# Fitting a nanobody to archaeal initiation factor 2 beta

An alanine sits in a loop among the cysteines of archaeal translation initiation factor 2 subunit beta, offering a binder just a methyl group and its backbone. That loop and its neighbours form the site studied here. Every structure and outcome below is a prediction, and none rests on a binding measurement.

The target sequence, possibly one domain of the protein: MTKSDYENLLDRIKDKLGDTDNESQTRFELPVVDVMWEGQKTFLRNFSEFPKILRRDPQKVLQYLSKEFAVPAEMQGDKAMFVGRRAPDDFTRLFQIYVKDYLECTTCKSPDTKILKENRISFLICEACGAKSTLKGKYA

The starting nanobody: QLQLVESGGGLVQAGGSLRLSCTASGSAYKMGWFRQGPGKEREFVAVIIIERGATYYVDSVKGRFTISRDNAKNTLYLQMNSLKSEDTAVYYCAAGRERGGDYDYWGKGTRVTVSS

Folding the sequences together gives this model.
Amino acid sequence: MTKSDYENLLDRIKDKLGDTDNESQTRFELPVVDVMWEGQKTFLRNFSEFPKILRRDPQKVLQYLSKEFAVPAEMQGDKAMFVGRRAPDDFTRLFQIYVKDYLECTTCKSPDTKILKENRISFLICEACGAKSTLKGKYA
Amino acid sequence: QLQLVESGGGLVQAGGSLRLSCTASGSAYKMGWFRQGPGKEREFVAVIIIERGATYYVDSVKGRFTISRDNAKNTLYLQMNSLKSEDTAVYYCAAGRERGGDYDYWGKGTRVTVSS
């Protein structure tokens, strides 16, 4: 590992996380995942932070992760436990996908949205621009 | 009852700039701009969430239009740069008082015509 190449990459990543690069249109930032392994189990120790910032039902968020990992999962206080060892980057990627598919408004990209069920159909309602769109998928 | 009064519309050449203003008689949770072009449905343009200052735009105006607010004057602005003929529309100021609520308050609109 050459130190100067590694440090240059970290500086570019640091600028992206703290600056207005290609992700500047998203003022909403997900927490950094806090993952610990214990035997053949994975604990997302700060799980409860994600439903709070997303303003979504914790059980639905857990169900999303459980189904996408294809493993059993369980809430334990502020933590979530998953069967098997899962890398922190896998959680980050799944939350980024969740934000794009189930949170962001399709018209204005605002994260200020809510889910409304009518007649077994889930709708994404944007509280910023007022757009209403159909959500496809069972994690709504 | 919240009243909204727009101003600043007019005729402008393509590539030009124009600034719209909207004075509000009271407080709101969100304030924004909508527009209706000839023969088209009213469409969202931009919104500011008052307490957070967060702004959102429809893709077609992003980078060209800037929504802002002067809290002291209770006035909403839309700075429109690099105007195109498709920006020709009546622009409406709108406000909602609740986070999850609709835009219940509307101005009468101000006309913007962009000539090529």
């Amino acid at each position: 590992m050459t130190k100067s190449d590694y440090e240059n990459l970290l500086d570019r990543i640091k600028d992206k996380l703290g600056d207005t690069d290609n992700e500047s249109q998203t003022r909403f930032e997900l927490p950094v995942v806090d993952v610990m392994w214990e035997g053949q189990k994975t604990f997302l120790r700060n799980f409860s932070e994600f439903p709070k910032i997303l303003r979504r039902d914790p059980q639905k968020v857990l169900q999303y992760l459980s189904k996408e990992f294809a493993v059993p999962a369980e809430m334990q206080g502020d933590k979530a436990m998953f069967v098997g060892r899962r890398a922190p980057d896998d959680f980050t990627r799944l939350f980024q996908i969740y934000v794009k598919d189930y949170l962001e408004c399709t018209t204005c990209k605002s994260p200020d949205t809510k889910i409304l069920k009518e007649n077994r159909i889930s709708f994404l309602i944007c509280e910023a621009c007022g757009a209403k769109s159909t959500l496809k998928g069972k994690y709504a | 009852q919240l009243q909204l009064v727009e101003s600043g519309g007019g005729l402008v050449q393509a590539g030009g700039s124009l600034r719209l203003s909207c004075t509000a008689s009271g407080s709101a949770y969100k304030m924004g701009w909508f527009r209706q072009g000839p023969g088209k449905e009213r469409e969202f343009v931009a919104v500011i969430i008052i307490e957070r200052g967060a702004t959102y735009y429809v893709d077609s105006v992003k980078g060209r239009f800037t929504i802002s607010r002067d809290n002291a004057k209770n006035t909403l602005y839309l700075q429109m740069n690099s105007l195109k003929s498709e920006d020709t529309a009546v622009y409406y100021c709108a406000a909602g008082r609740e986070r999850g609520g609709d835009y219940d308050y509307w101005g009468k609109g101000t006309r913007v015509t962009v000539s090529s």

Residues are numbered sequentially along each chain, not by an antibody scheme. The alanine is the target's A128, and the binder's V47, I49 and Y56 gather against it. Binder F44 rests on target C108 and C129, while binder K30 hydrogen-bonds to the backbone of target E127. Each design makes one edit to the incumbent, the best design so far, and is compared with it.

## Around the target's A128

What happens when the binder takes the edit I49H? The design ranks lower. I49, in the second binding loop (CDR2), lays a branched hydrocarbon against target A128. With histidine, the binder cannot be placed reliably, so its new contacts are unknown. A polar ring is plausibly a poorer partner for a methyl group.

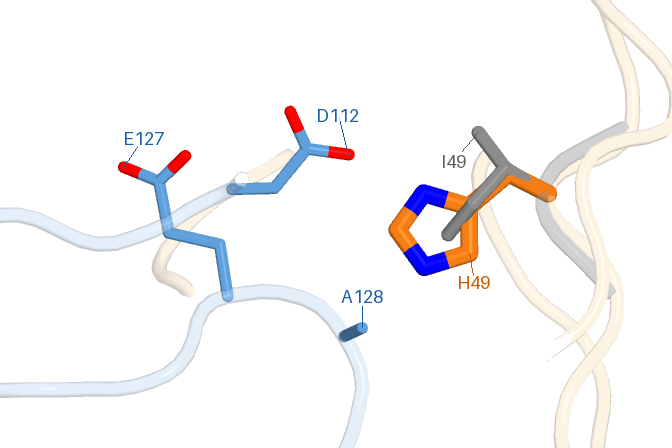
I49H laid onto the earlier pose, with the old side chain gray, the new one orange and target D112, E127 and A128 blue. Dashes in these pictures mark polar contacts in a single prediction; the text counts only contacts that most of the models share.

How does Y56K fare, trading a ring for a flexible, charged chain? It is predicted to bind worse. Binder Y56, just past CDR2, spans two target loops, touching C108, S110 and P111 in one and A128 in the other. The lysine design has no dependable pose, perhaps because a slender chain cannot cover that surface.

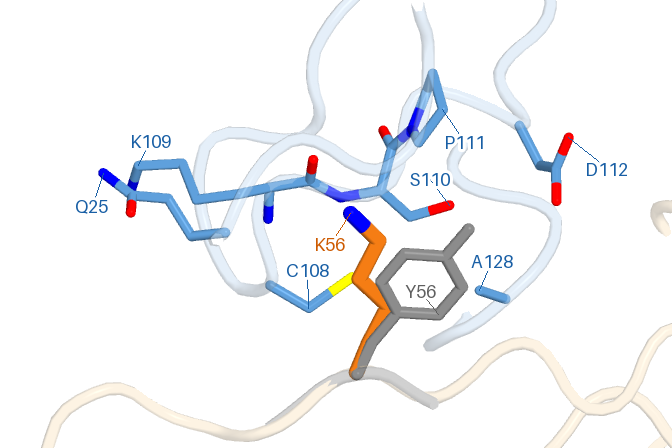
Y56K laid onto the earlier pose, near target C108, S110, P111, D112 and A128.

What of Y103F, which removes a hydroxyl from the third binding loop, CDR3? This design ranks higher and becomes the incumbent. The tyrosine hydrogen-bonds to the backbone of target A128 and leans on C129. Phenylalanine keeps only the C129 contact, and binder R99 also stops packing against target E127. These losses do not explain the gain, though a plain ring may be easier to bury, having no hydroxyl to strip of water.

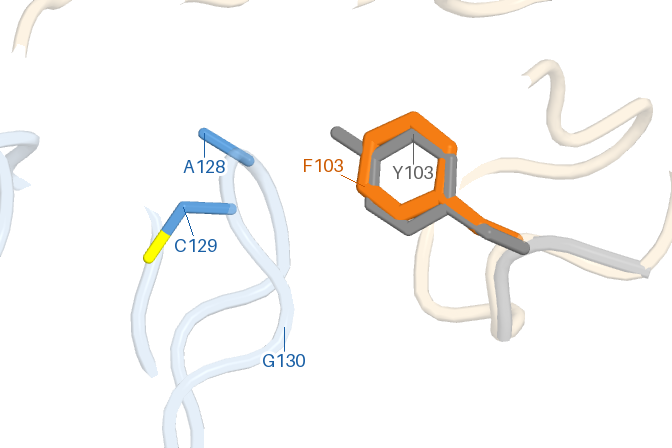
Y103F, with the old binder laid onto the new pose, beside target A128, C129 and G130.

## CDR2 and its flanking strands

With F103 in place, what does Y56I do? The design ranks far lower. Tyrosine's contacts across both target loops give way to an uncertain placement of the binder. Isoleucine is hydrophobic but short and branched, which suggests that a greasy side chain alone is not enough here.

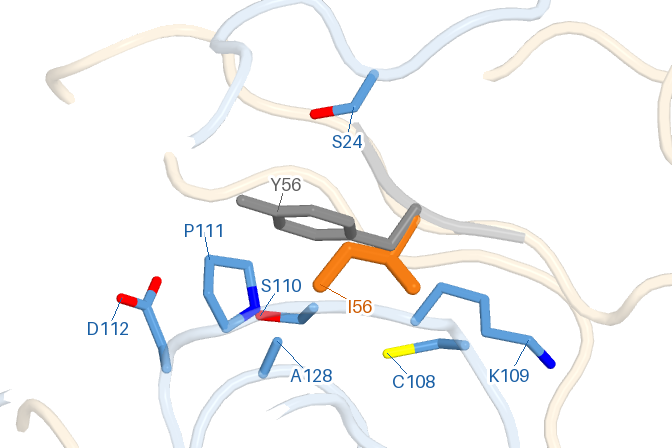
Y56I superimposed on the earlier pose, with target C108, S110, P111 and A128.

Does a larger, aromatic side chain suit the binder in I49Y? Predicted binding is far worse. Isoleucine fits against target A128, whereas tyrosine yields no trustworthy arrangement. Both rings tried here lose ground, so the space probably suits a compact aliphatic group.

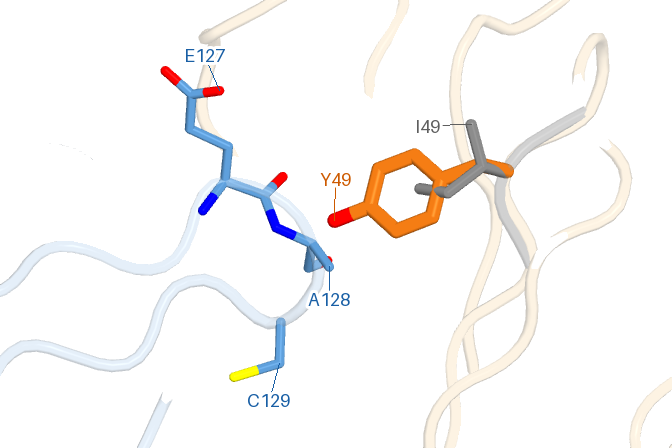
I49Y set on the earlier pose, next to target E127, A128 and C129.

Where does R52T, an edit within CDR2, leave the design? It ranks lower than the incumbent. Arginine forms a salt bridge with target D112, while the short, neutral threonine makes no lasting contact with the target. Losing that charge pair is the likely cost.

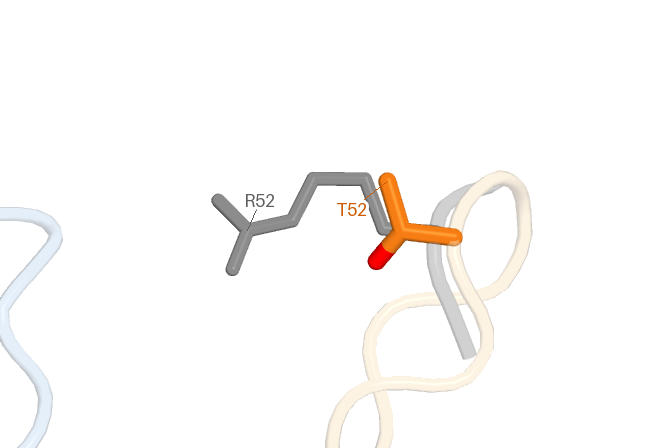
R52T, with the old binder laid onto the new pose and no target residue near enough to draw.

What if one aromatic ring replaces another, as in Y56H? The design is predicted to bind far worse, and no reliable pose emerges. Histidine is flat like tyrosine but smaller and more polar, so it may be unable to stretch from target P111 to A128 in the same way.

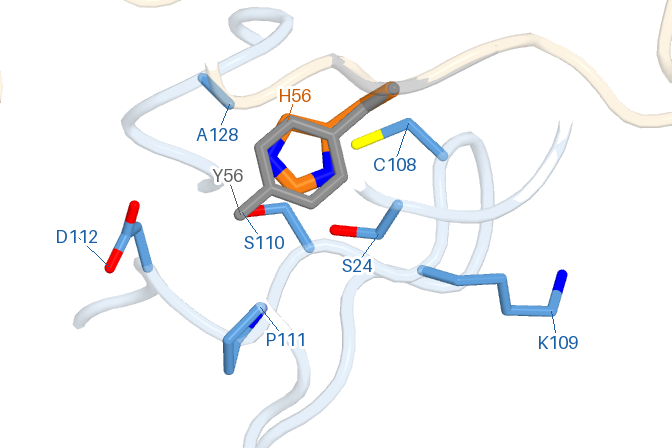
Y56H overlaid on the earlier pose, among target C108, S110, P111 and A128.

How much difference does one added carbon make in V47L? The design ranks far lower. Valine, on the strand leading into CDR2, touches target A128, and leucine leaves the binding mode unresolved. Leucine reaches farther and branches farther from the backbone, so it may crowd a close fit. An edit can preserve chemistry and still change shape.

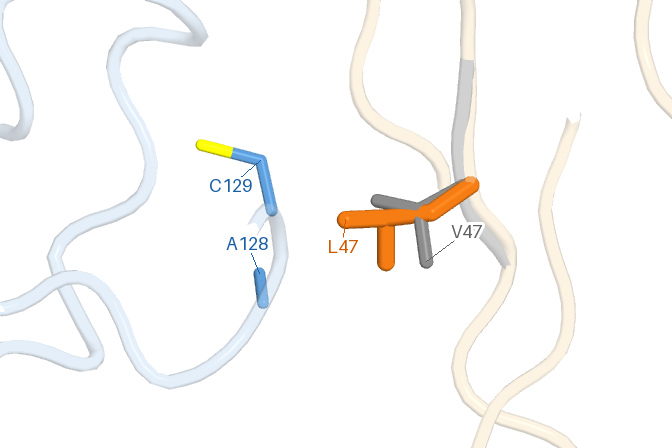
V47L placed on the earlier pose, facing target A128 and C129.

How does Y56T compare, keeping a hydroxyl on a smaller frame? It ranks far below the incumbent. No credible pose shows what becomes of tyrosine's contacts, but threonine probably offers too little surface to cover target C108, S110 and P111.

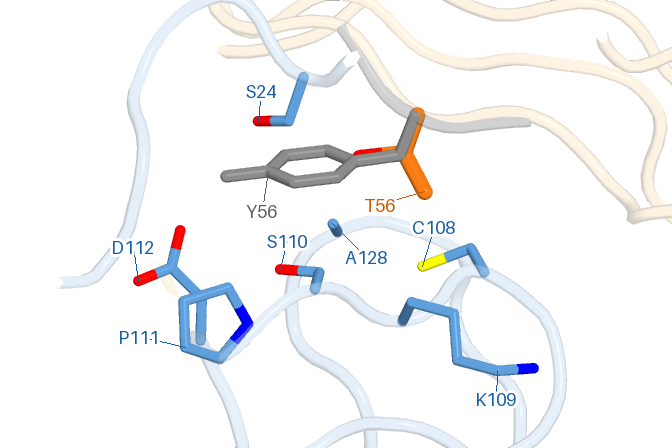
Y56T laid over the earlier pose, alongside target C108, S110, P111 and A128.

And Y56L, with its bulkier hydrocarbon? This design is also predicted to bind far worse, with no settled position on the target. Charged, polar and aliphatic replacements all trail tyrosine, suggesting that its broad ring, possibly helped by its hydroxyl, is what suits the two target loops.

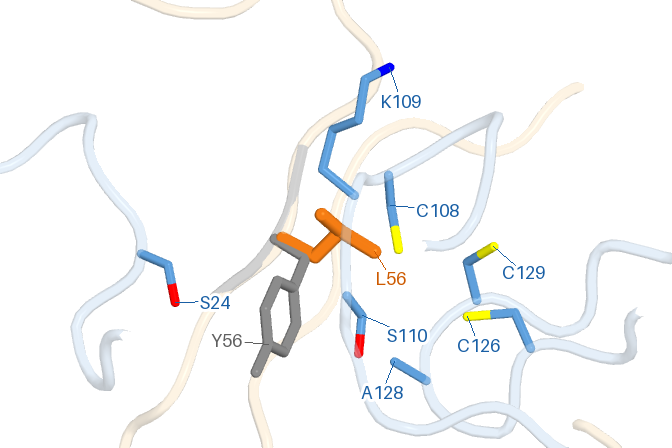
Y56L mapped onto the earlier pose, near target C108, S110, C126, A128 and C129.

What comes of stiffening CDR2 with R52P? The design ranks far lower. Proline cannot supply arginine's salt bridge to target D112, and the binder's placement becomes doubtful. Threonine loses the same charge at less cost, so proline may also distort the loop.

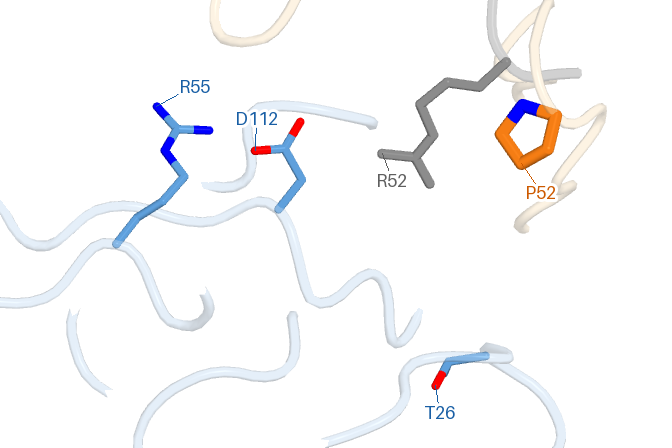
R52P with target T26, R55 and D112.

## CDR3 and the stretch around target E127

What does adding a side chain through G100I do? Predicted binding becomes far worse. The binder's glycine only grazes target K114 and E127, and the isoleucine design finds no convincing pose. A large hydrocarbon may sit badly beside these charged residues.

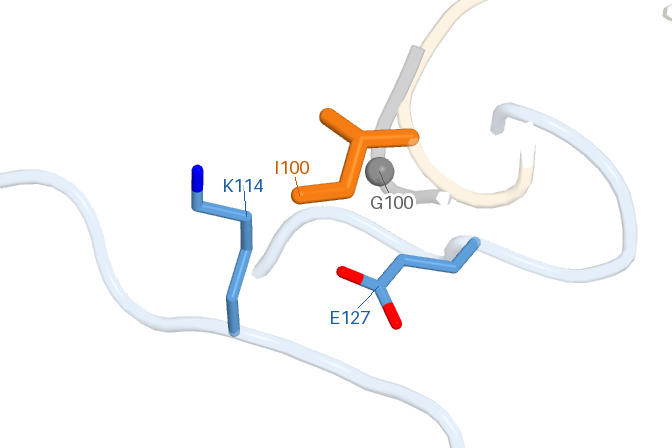
G100I with target K114 and E127.

How about G100T at the same position? It ranks higher and joins F103 in the incumbent. Threonine only brushes target C126 and E127, but the pose shifts: binder R99 again packs against E127, and binder F103 now meets A128. The benefit may therefore be indirect. Threonine branches like isoleucine, so its smaller size or its hydroxyl probably accounts for the difference between them.

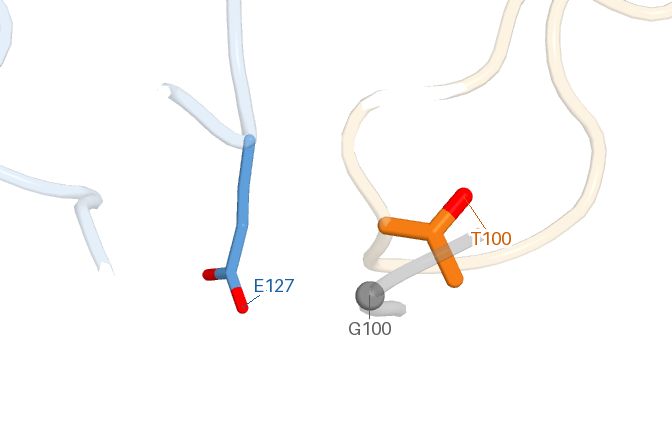
G100T beside target E127.

What follows from reversing a charge with R99D? The design is predicted to bind worse. The binder's arginine lies near the like-charged target R55, but it forms salt bridges with D112 and E127 and rests against the latter. Aspartate gives up those contacts and brings its own negative charge close to E127. The acidic partners appear to matter more than the repulsion from R55.

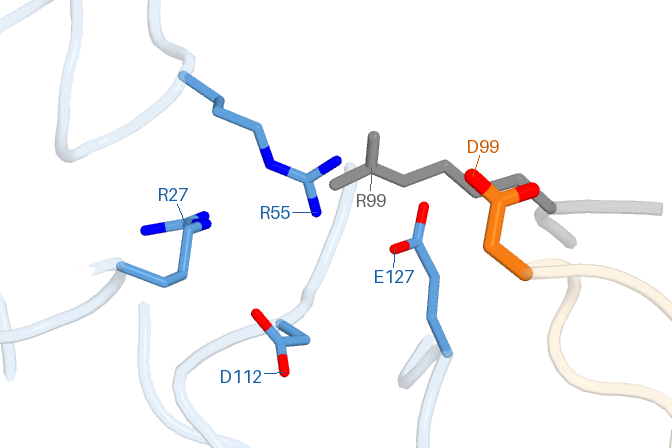
R99D among target R27, R55, D112 and E127.

How does the design respond when G101P puts a rigid residue in place of a flexible one? It ranks higher, and the edit is kept. Glycine skims target I125, C126, E127 and G130, whereas proline settles against I125. Its ring offers a nonpolar surface to a nonpolar side chain, and it may also hold CDR3 in a suitable shape.

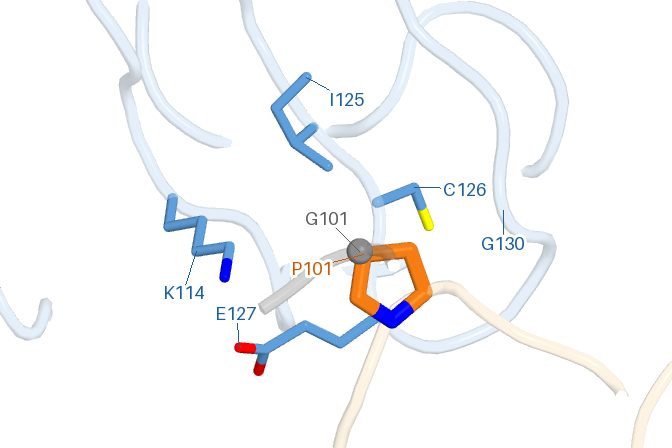
G101P with target K114, I125, C126, E127 and G130.

## The whole interface

The best design carries G100T, G101P and Y103F. It ranks far higher than the starting nanobody, and its interface is predicted with moderate confidence.

Its sequence: QLQLVESGGGLVQAGGSLRLSCTASGSAYKMGWFRQGPGKEREFVAVIIIERGATYYVDSVKGRFTISRDNAKNTLYLQMNSLKSEDTAVYYCAAGRERTPDFDYWGKGTRVTVSS

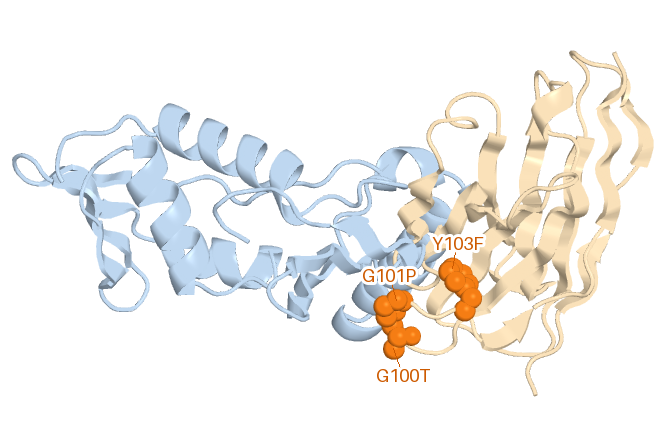
The final complex, with the target pale blue, the binder pale orange and the side chains from G100T, G101P and Y103F as orange spheres.

The predictions favor a close nonpolar fit around the target's A128 and cysteines. On the binder, that means compact branched side chains at V47 and I49, tyrosine at 56 and phenylalanine at 103. Around this core, they favor arginines at 52 and 99 facing target D112 and, for R99, E127. In CDR3 they prefer a small polar threonine at 100 and a proline at 101 against target I125. Binder K30 and F44 keep their contacts, and D59 pairs with target K109 in the final model, though no edit tests these positions.

The same predictions argue against rings at binder position 49, extra length at 47, smaller or non-aromatic replacements for Y56, a bulky hydrocarbon at 100, and giving up either arginine.